User: The target is a NIPSNAP domain-containing protein from Actinomycetota, possibly just one domain of it.

Target sequence: MATVQLRRYELVPDELDAFVAWFPRIVPVREKYGFRVLFAYLDREQNQFVWAVAHDGDFEAALEVYNASPERAAVFADQPKRVAEMHLSYVEPLVG

Starting nanobody, numbered sequentially: QVQLVESGGGLVQAGGSLRLSCAASGFGFSLSVVHWYRQAPGKEREWVAAIGKSGTLHHYADSVKGRFTISRDNAKNTVYLQMNSLKPEDTAVYYCNVEVFTRHTLLTQYWGQGTQVTVSA

The predicted pose of the binder on its target:
Amino acid sequence: MATVQLRRYELVPDELDAFVAWFPRIVPVREKYGFRVLFAYLDREQNQFVWAVAHDGDFEAALEVYNASPERAAVFADQPKRVAEMHLSYVEPLVG
Amino acid sequence: QVQLVESGGGLVQAGGSLRLSCAASGFGFSLSVVHWYRQAPGKEREWVAAIGKSGTLHHYADSVKGRFTISRDNAKNTVYLQMNSLKPEDTAVYYCNVEVFTRHTLLTQYWGQGTQVTVSA
Repeated sequence: MATVQLRRYELVPDELDAFVAWFPRIVPVREKYGFRVLFAYLDREQNQFVWAVAHDGDFEAALEVYNASPERAAVFADQPKRVAEMHLSYVEPLVG
Repeated sequence: QVQLVESGGGLVQAGGSLRLSCAASGFGFSLSVVHWYRQAPGKEREWVAAIGKSGTLHHYADSVKGRFTISRDNAKNTVYLQMNSLKPEDTAVYYCNVEVFTRHTLLTQYWGQGTQVTVSA
């Protein structure tokens, strides 16, 4: 059974457009390390970004491998802080 | 919150060694994955090395493999980069990057202010 993590970000003011331009670079790296991106939504009115990832194995072990990976490091190499707060939770899918 | 300080940089002749430190202080956290990056004048920042929580998972960029060793002392919340056989091409400002993570509350990633390493020919 897949583990699903919901990720809800409050973005730093005035960093929304730069974050949106950068975000697609992370998707193929997540996929390489066994994550599926289920959805990714931008709420411009609230300056928030909401997305979810799934993994079929040991989610936290896979996350550590992904976080320590050279590919992820390259994507983050020159990125300033664009996320003010993150709220992460493990969630159960009800529809879909 | 979390404060992150790099130290140990300096001027050294080619073939020499330096040990960099990245020390974290603050409340109620443990260091998770820690990365070292470097940025030479006029170049993009590049990744150097990474170490996982336990210290058993570590990776190096090809340009430093065999010369640099990343390690950690979790009792001191400190990560080290031992740099041996230094070359002029290693001249850069070195930064550590730490992501501190709890299951339901996340502090964002932290960058230090950097420590200068200069390797003379």

Model: Every structure and binding effect here is predicted, and none of these binders has been made or tested.

User: What does A50I/L106I/Q109I do, changing CDR2 and CDR3?

Model: The starting nanobody has no reliable placement on the target, so the old residues' partners are unknown. The mutant scores below it. Its placement is also uncertain, leaving the loss unexplained.

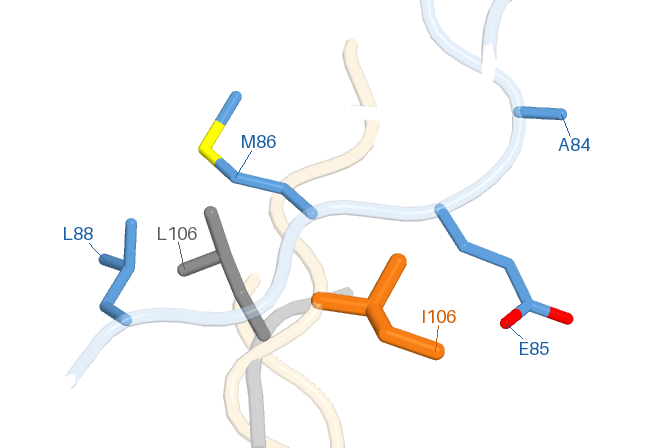
L106I near target Ala84, Glu85, Met86 and Leu88, with the old side chain gray, the new one orange and target residues blue. Each close-up shows one of several predicted models, with close polar atoms joined by dashes; the text goes by what most predictions agree on, which may be fewer bonds.

User: And T102S, at a CDR3 threonine whose partners are likewise unknown?

Model: Predicted binding is about the same. Ser102 makes no consistent contact with the target, and the baseline keeps threonine.

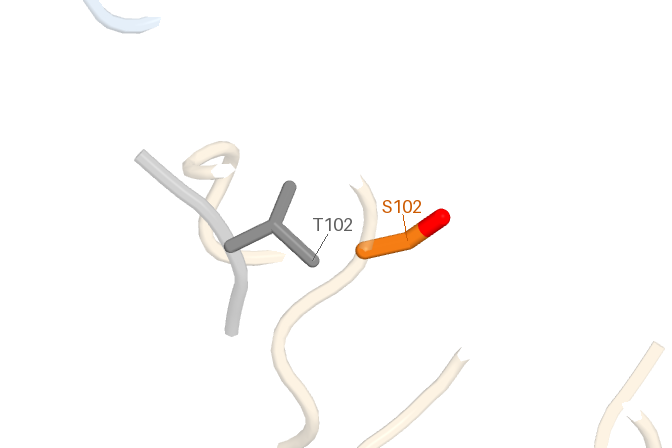
T102S, with no target residue close enough to draw.

User: What about L57V in CDR2?

Model: Leu57 has no established partners either. The mutant is a better predicted binder and becomes the baseline. Val57 rests against the target's helical Glu64 and Val65, where a shorter hydrophobic side chain may fit more easily.

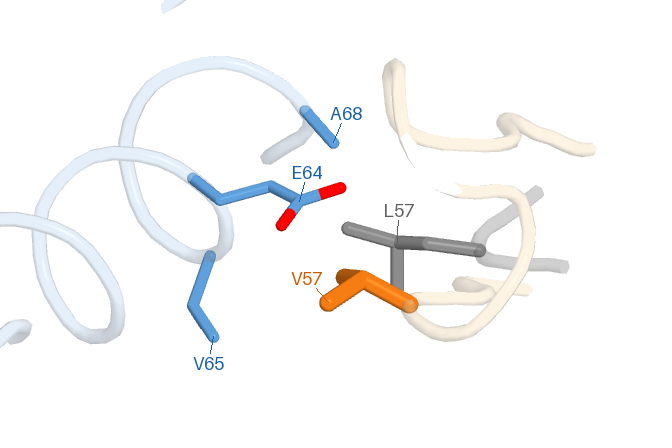
L57V beside target Glu64, Val65 and Ala68.

User: How does E99D/F101K/T105D fare in CDR3?

Model: Glu99 forms a salt bridge with target Arg72, Phe101 lies against target Asn67 and Arg72, and Thr105 touches target Met86. Replacing them brings a large predicted loss and an uncertain pose. A shorter acid and a new positive charge near Arg72 could both hurt, but their effects cannot be separated here.

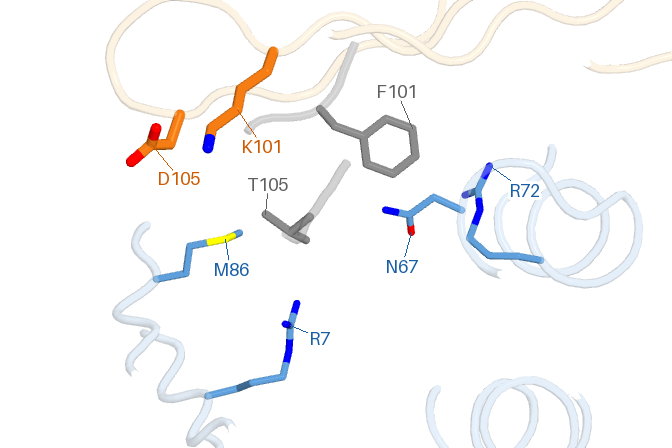
T105D and F101K laid onto the baseline pose, near target Arg7, Asn67, Arg72 and Met86.

User: And A50Y/K53R/T105Y?

Model: In CDR2, Ala50 grazes target Ala68 and Lys53 grazes target Glu64, while Thr105 meets Met86. The modelled interaction gets much weaker, with no dependable pose. All three replacements add bulk, so crowding is plausible.

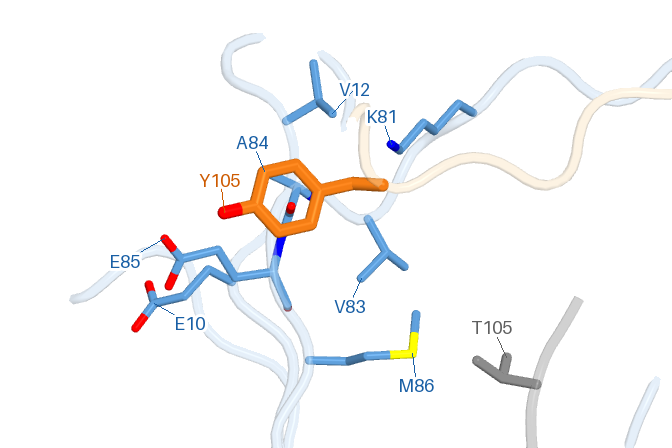
T105Y laid onto the baseline pose, near target Val83, Ala84, Glu85 and Met86.

User: What happens with F101R alone?

Model: This removes the ring lying against target Asn67 and Arg72, and is expected to reduce affinity sharply. The pose becomes unreliable. Like lysine earlier, arginine probably sacrifices aromatic packing while bringing a positive charge toward Arg72.

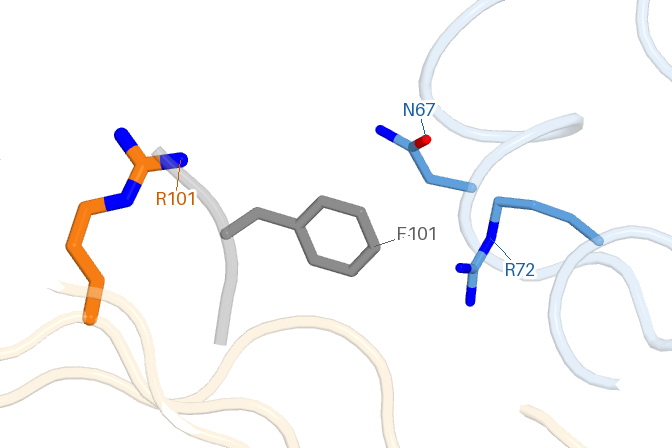
F101R laid onto the baseline pose, beside target Asn67 and Arg72.

User: And T105R, at the threonine touching target Met86?

Model: The mutant scores far below the baseline and cannot be placed reliably. With this loop arrangement, arginine may be too large or come too near target Arg7.

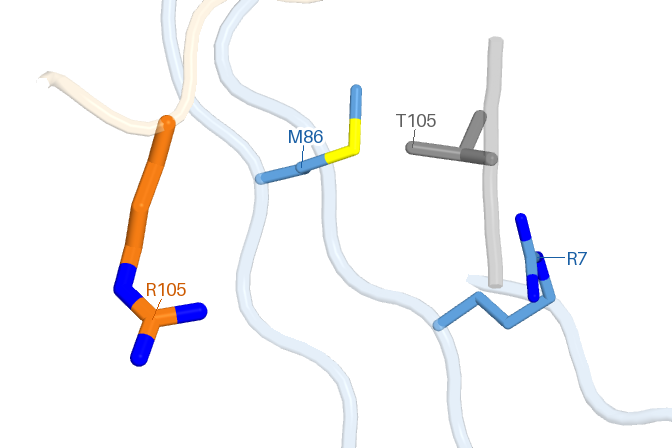
T105R laid onto the baseline pose, near target Arg7 and Met86.

User: What does E99G do to the acid paired with target Arg72?

Model: The predicted loss is large, and the placement becomes doubtful. Glycine cannot form the salt bridge, and its flexibility may also loosen CDR3.

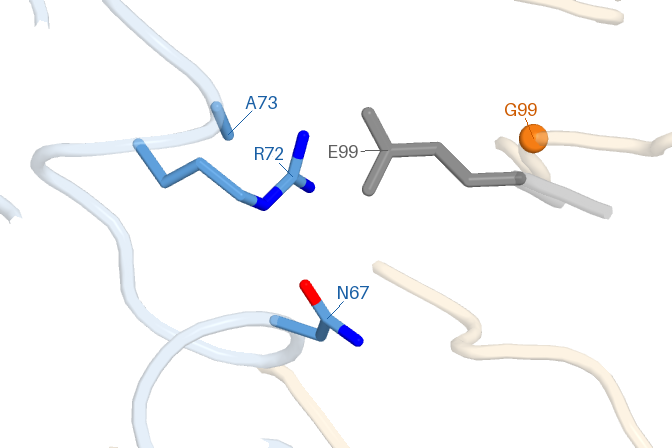
E99G laid onto the baseline pose, near target Asn67, Arg72 and Ala73.

User: How about V57H, where valine meets target Glu64 and Val65?

Model: This is a much poorer predicted binder, without a trustworthy pose. A polar ring probably sits less well against that helix than compact valine.

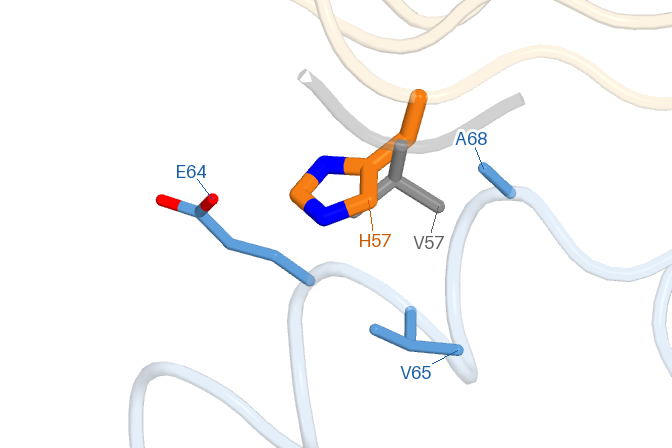
V57H beside target Glu64, Val65 and Ala68.

User: And V57R, at the same contact with Glu64 and Val65?

Model: The modelled interaction weakens greatly, and the pose is uncertain. Arginine might in principle pair with Glu64, but size and hydrophobic fit seem to matter more here.

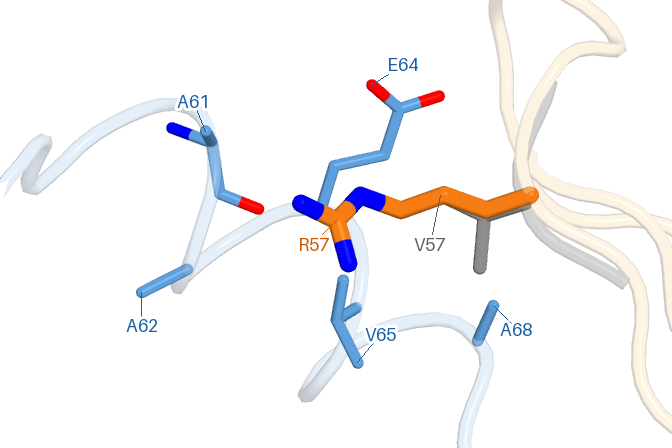
V57R laid onto the baseline pose, near target Glu64, Val65 and Ala68.

User: What about V57I/H104Y/T105I?

Model: Val57 and Thr105 have the partners already described. His104, in CDR3, hydrogen-bonds to target Gln5, Glu60 and Tyr90 and leans on Leu63 and Tyr90. The mutant scores far below the baseline, with no secure placement. Tyrosine may disrupt those bonds, though either isoleucine could also contribute.

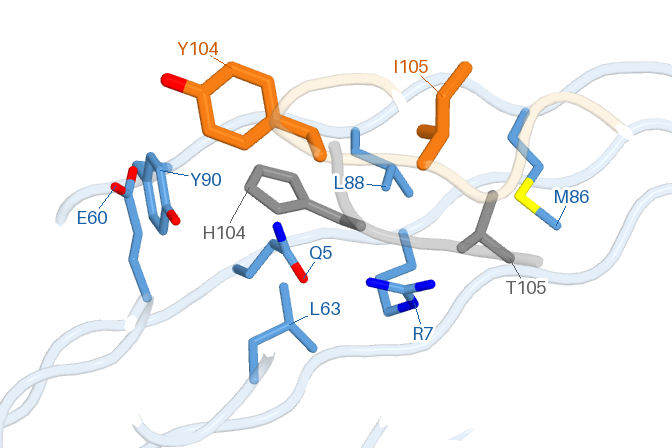
H104Y and T105I near target Gln5, Glu60, Leu63, Met86 and Tyr90.

User: And E99F, at the salt bridge to target Arg72?

Model: Affinity is expected to fall steeply, and the pose is unreliable. Neither glycine nor phenylalanine substitutes for glutamate, suggesting that its charge matters more than simply filling the space.

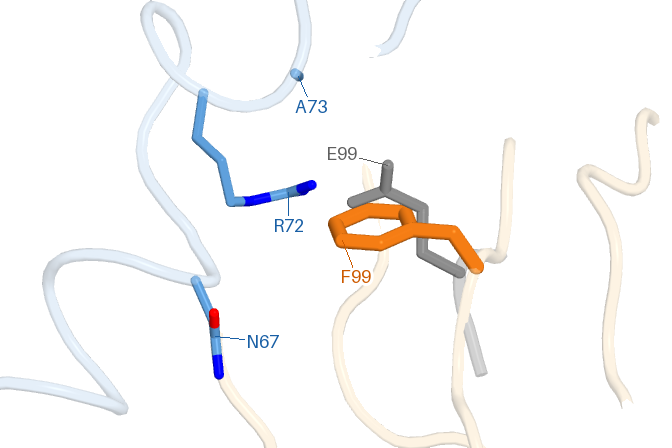
E99F laid onto the baseline pose, near target Asn67, Arg72 and Ala73.

User: How does V33T/H104R/Q109S compare?

Model: Val33, in CDR1, touches target Asn67 and Ala68. His104 holds its hydrogen bonds, and Gln109 brushes target Phe76. The mutant is a poorer predicted binder with an uncertain pose. Disturbing the His104 network is one possible cause, but no replacement is isolated.

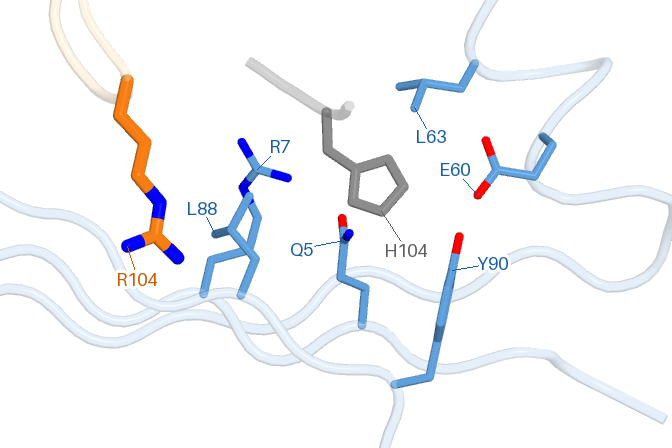
H104R laid onto the baseline pose, near target Gln5, Glu60, Leu63 and Tyr90.

User: What does L106P do, at the CDR3 leucine resting on target Phe76?

Model: It gives a predicted gain and becomes the baseline. Pro106 lies along the target's Val83, Glu85 and Met86. Binder Leu107 takes over Phe76, and binder Arg103 meets target Leu88 and Tyr90. His104 loses its bonds to Gln5 and Glu60 and its contact with Leu63, so these are dispensable in this arrangement. Proline's constrained backbone may favor a loop shape that fits the target's strands better.

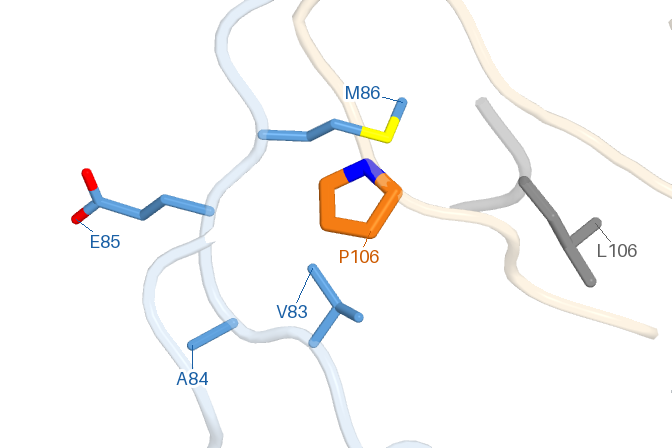
L106P with the old binder laid onto the new pose, beside target Val83, Ala84, Glu85 and Met86.

User: And V33T/T105K/T108E?

Model: Val33 touches target Asn67 and Ala68, Thr105 now only skims Met86, and Thr108 has no consistent partner. The modelled interaction gets stronger, and all three replacements carry forward. Thr33 keeps only Ala68, Lys105 still skims Met86, and Glu108 finds no lasting contact. Elsewhere, binder Ala50 settles against Ala68, Phe101 against Arg72 and Pro106 against Ala84.

The whole interface may seat better, but no single replacement can be credited. V33T also appears in an earlier losing mutant, and lysine's acceptance at 105, unlike arginine's, may reflect the rearranged loop.

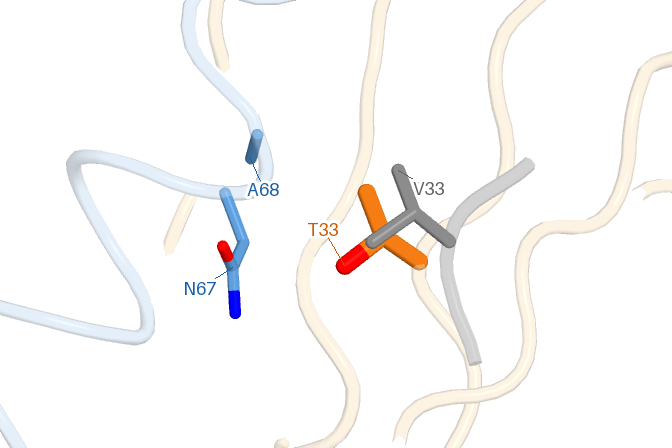
V33T beside target Asn67 and Ala68.

User: What about K53P, where lysine makes a backbone hydrogen bond with target Glu64?

Model: The mutant scores level with the baseline, so Lys53 stays. Pro53 rests against Glu64, and that packing may offset the lost bond.

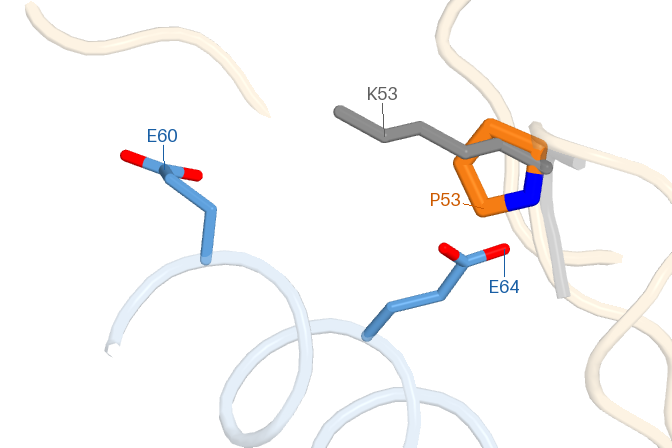
K53P near target Glu60 and Glu64.

User: Which design is best overall?

Model: The one carrying V33T/L57V/T105K/L106P/T108E. It is a far better predicted binder than the start, and its interface is modelled with confidence.

Its sequence: QVQLVESGGGLVQAGGSLRLSCAASGFGFSLSTVHWYRQAPGKEREWVAAIGKSGTVHHYADSVKGRFTISRDNAKNTVYLQMNSLKPEDTAVYYCNVEVFTRHKPLEQYWGQGTQVTVSA

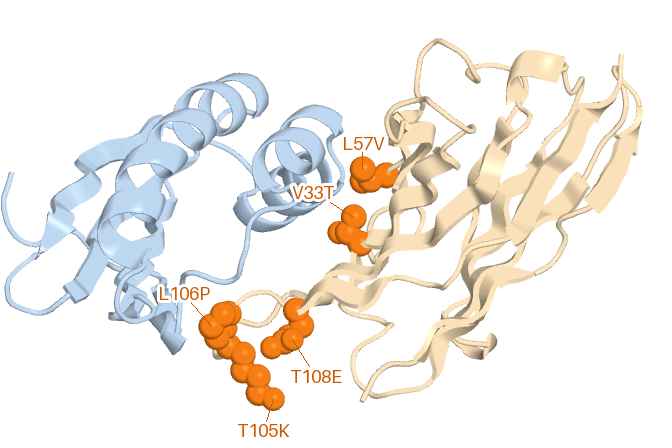
The whole final complex, with the target pale blue, the binder pale orange and side chains that differ from the start as orange spheres.

User: What does this target want from a binder?

Model: The predictions favor a close fit along the target's Glu64 to Pro70 stretch. Compact, hydrophobic Val57 covers Glu64 and Val65, while binder Thr33, His35 and Ala50 gather around Ala68. Ser54 and position 53 hydrogen-bond to Glu64, and His59 bonds to the Val65 backbone. From the framework, Trp47 covers target Pro70 and Arg45 pairs with target Asp78, though several of these supporting residues are never varied.

At target Arg72, the models prefer glutamate at binder position 99 and an aromatic ring at 101. They also favor proline at 106 against target Val83 to Glu85, with hydrophobic Leu107 on Phe76.

They argue against removing the acid at 99, putting a positive charge at 101, or placing large polar side chains at 57. What suits positions 104 and 105 probably depends on the shape of CDR3, so their contacts need rechecking whenever that loop changes.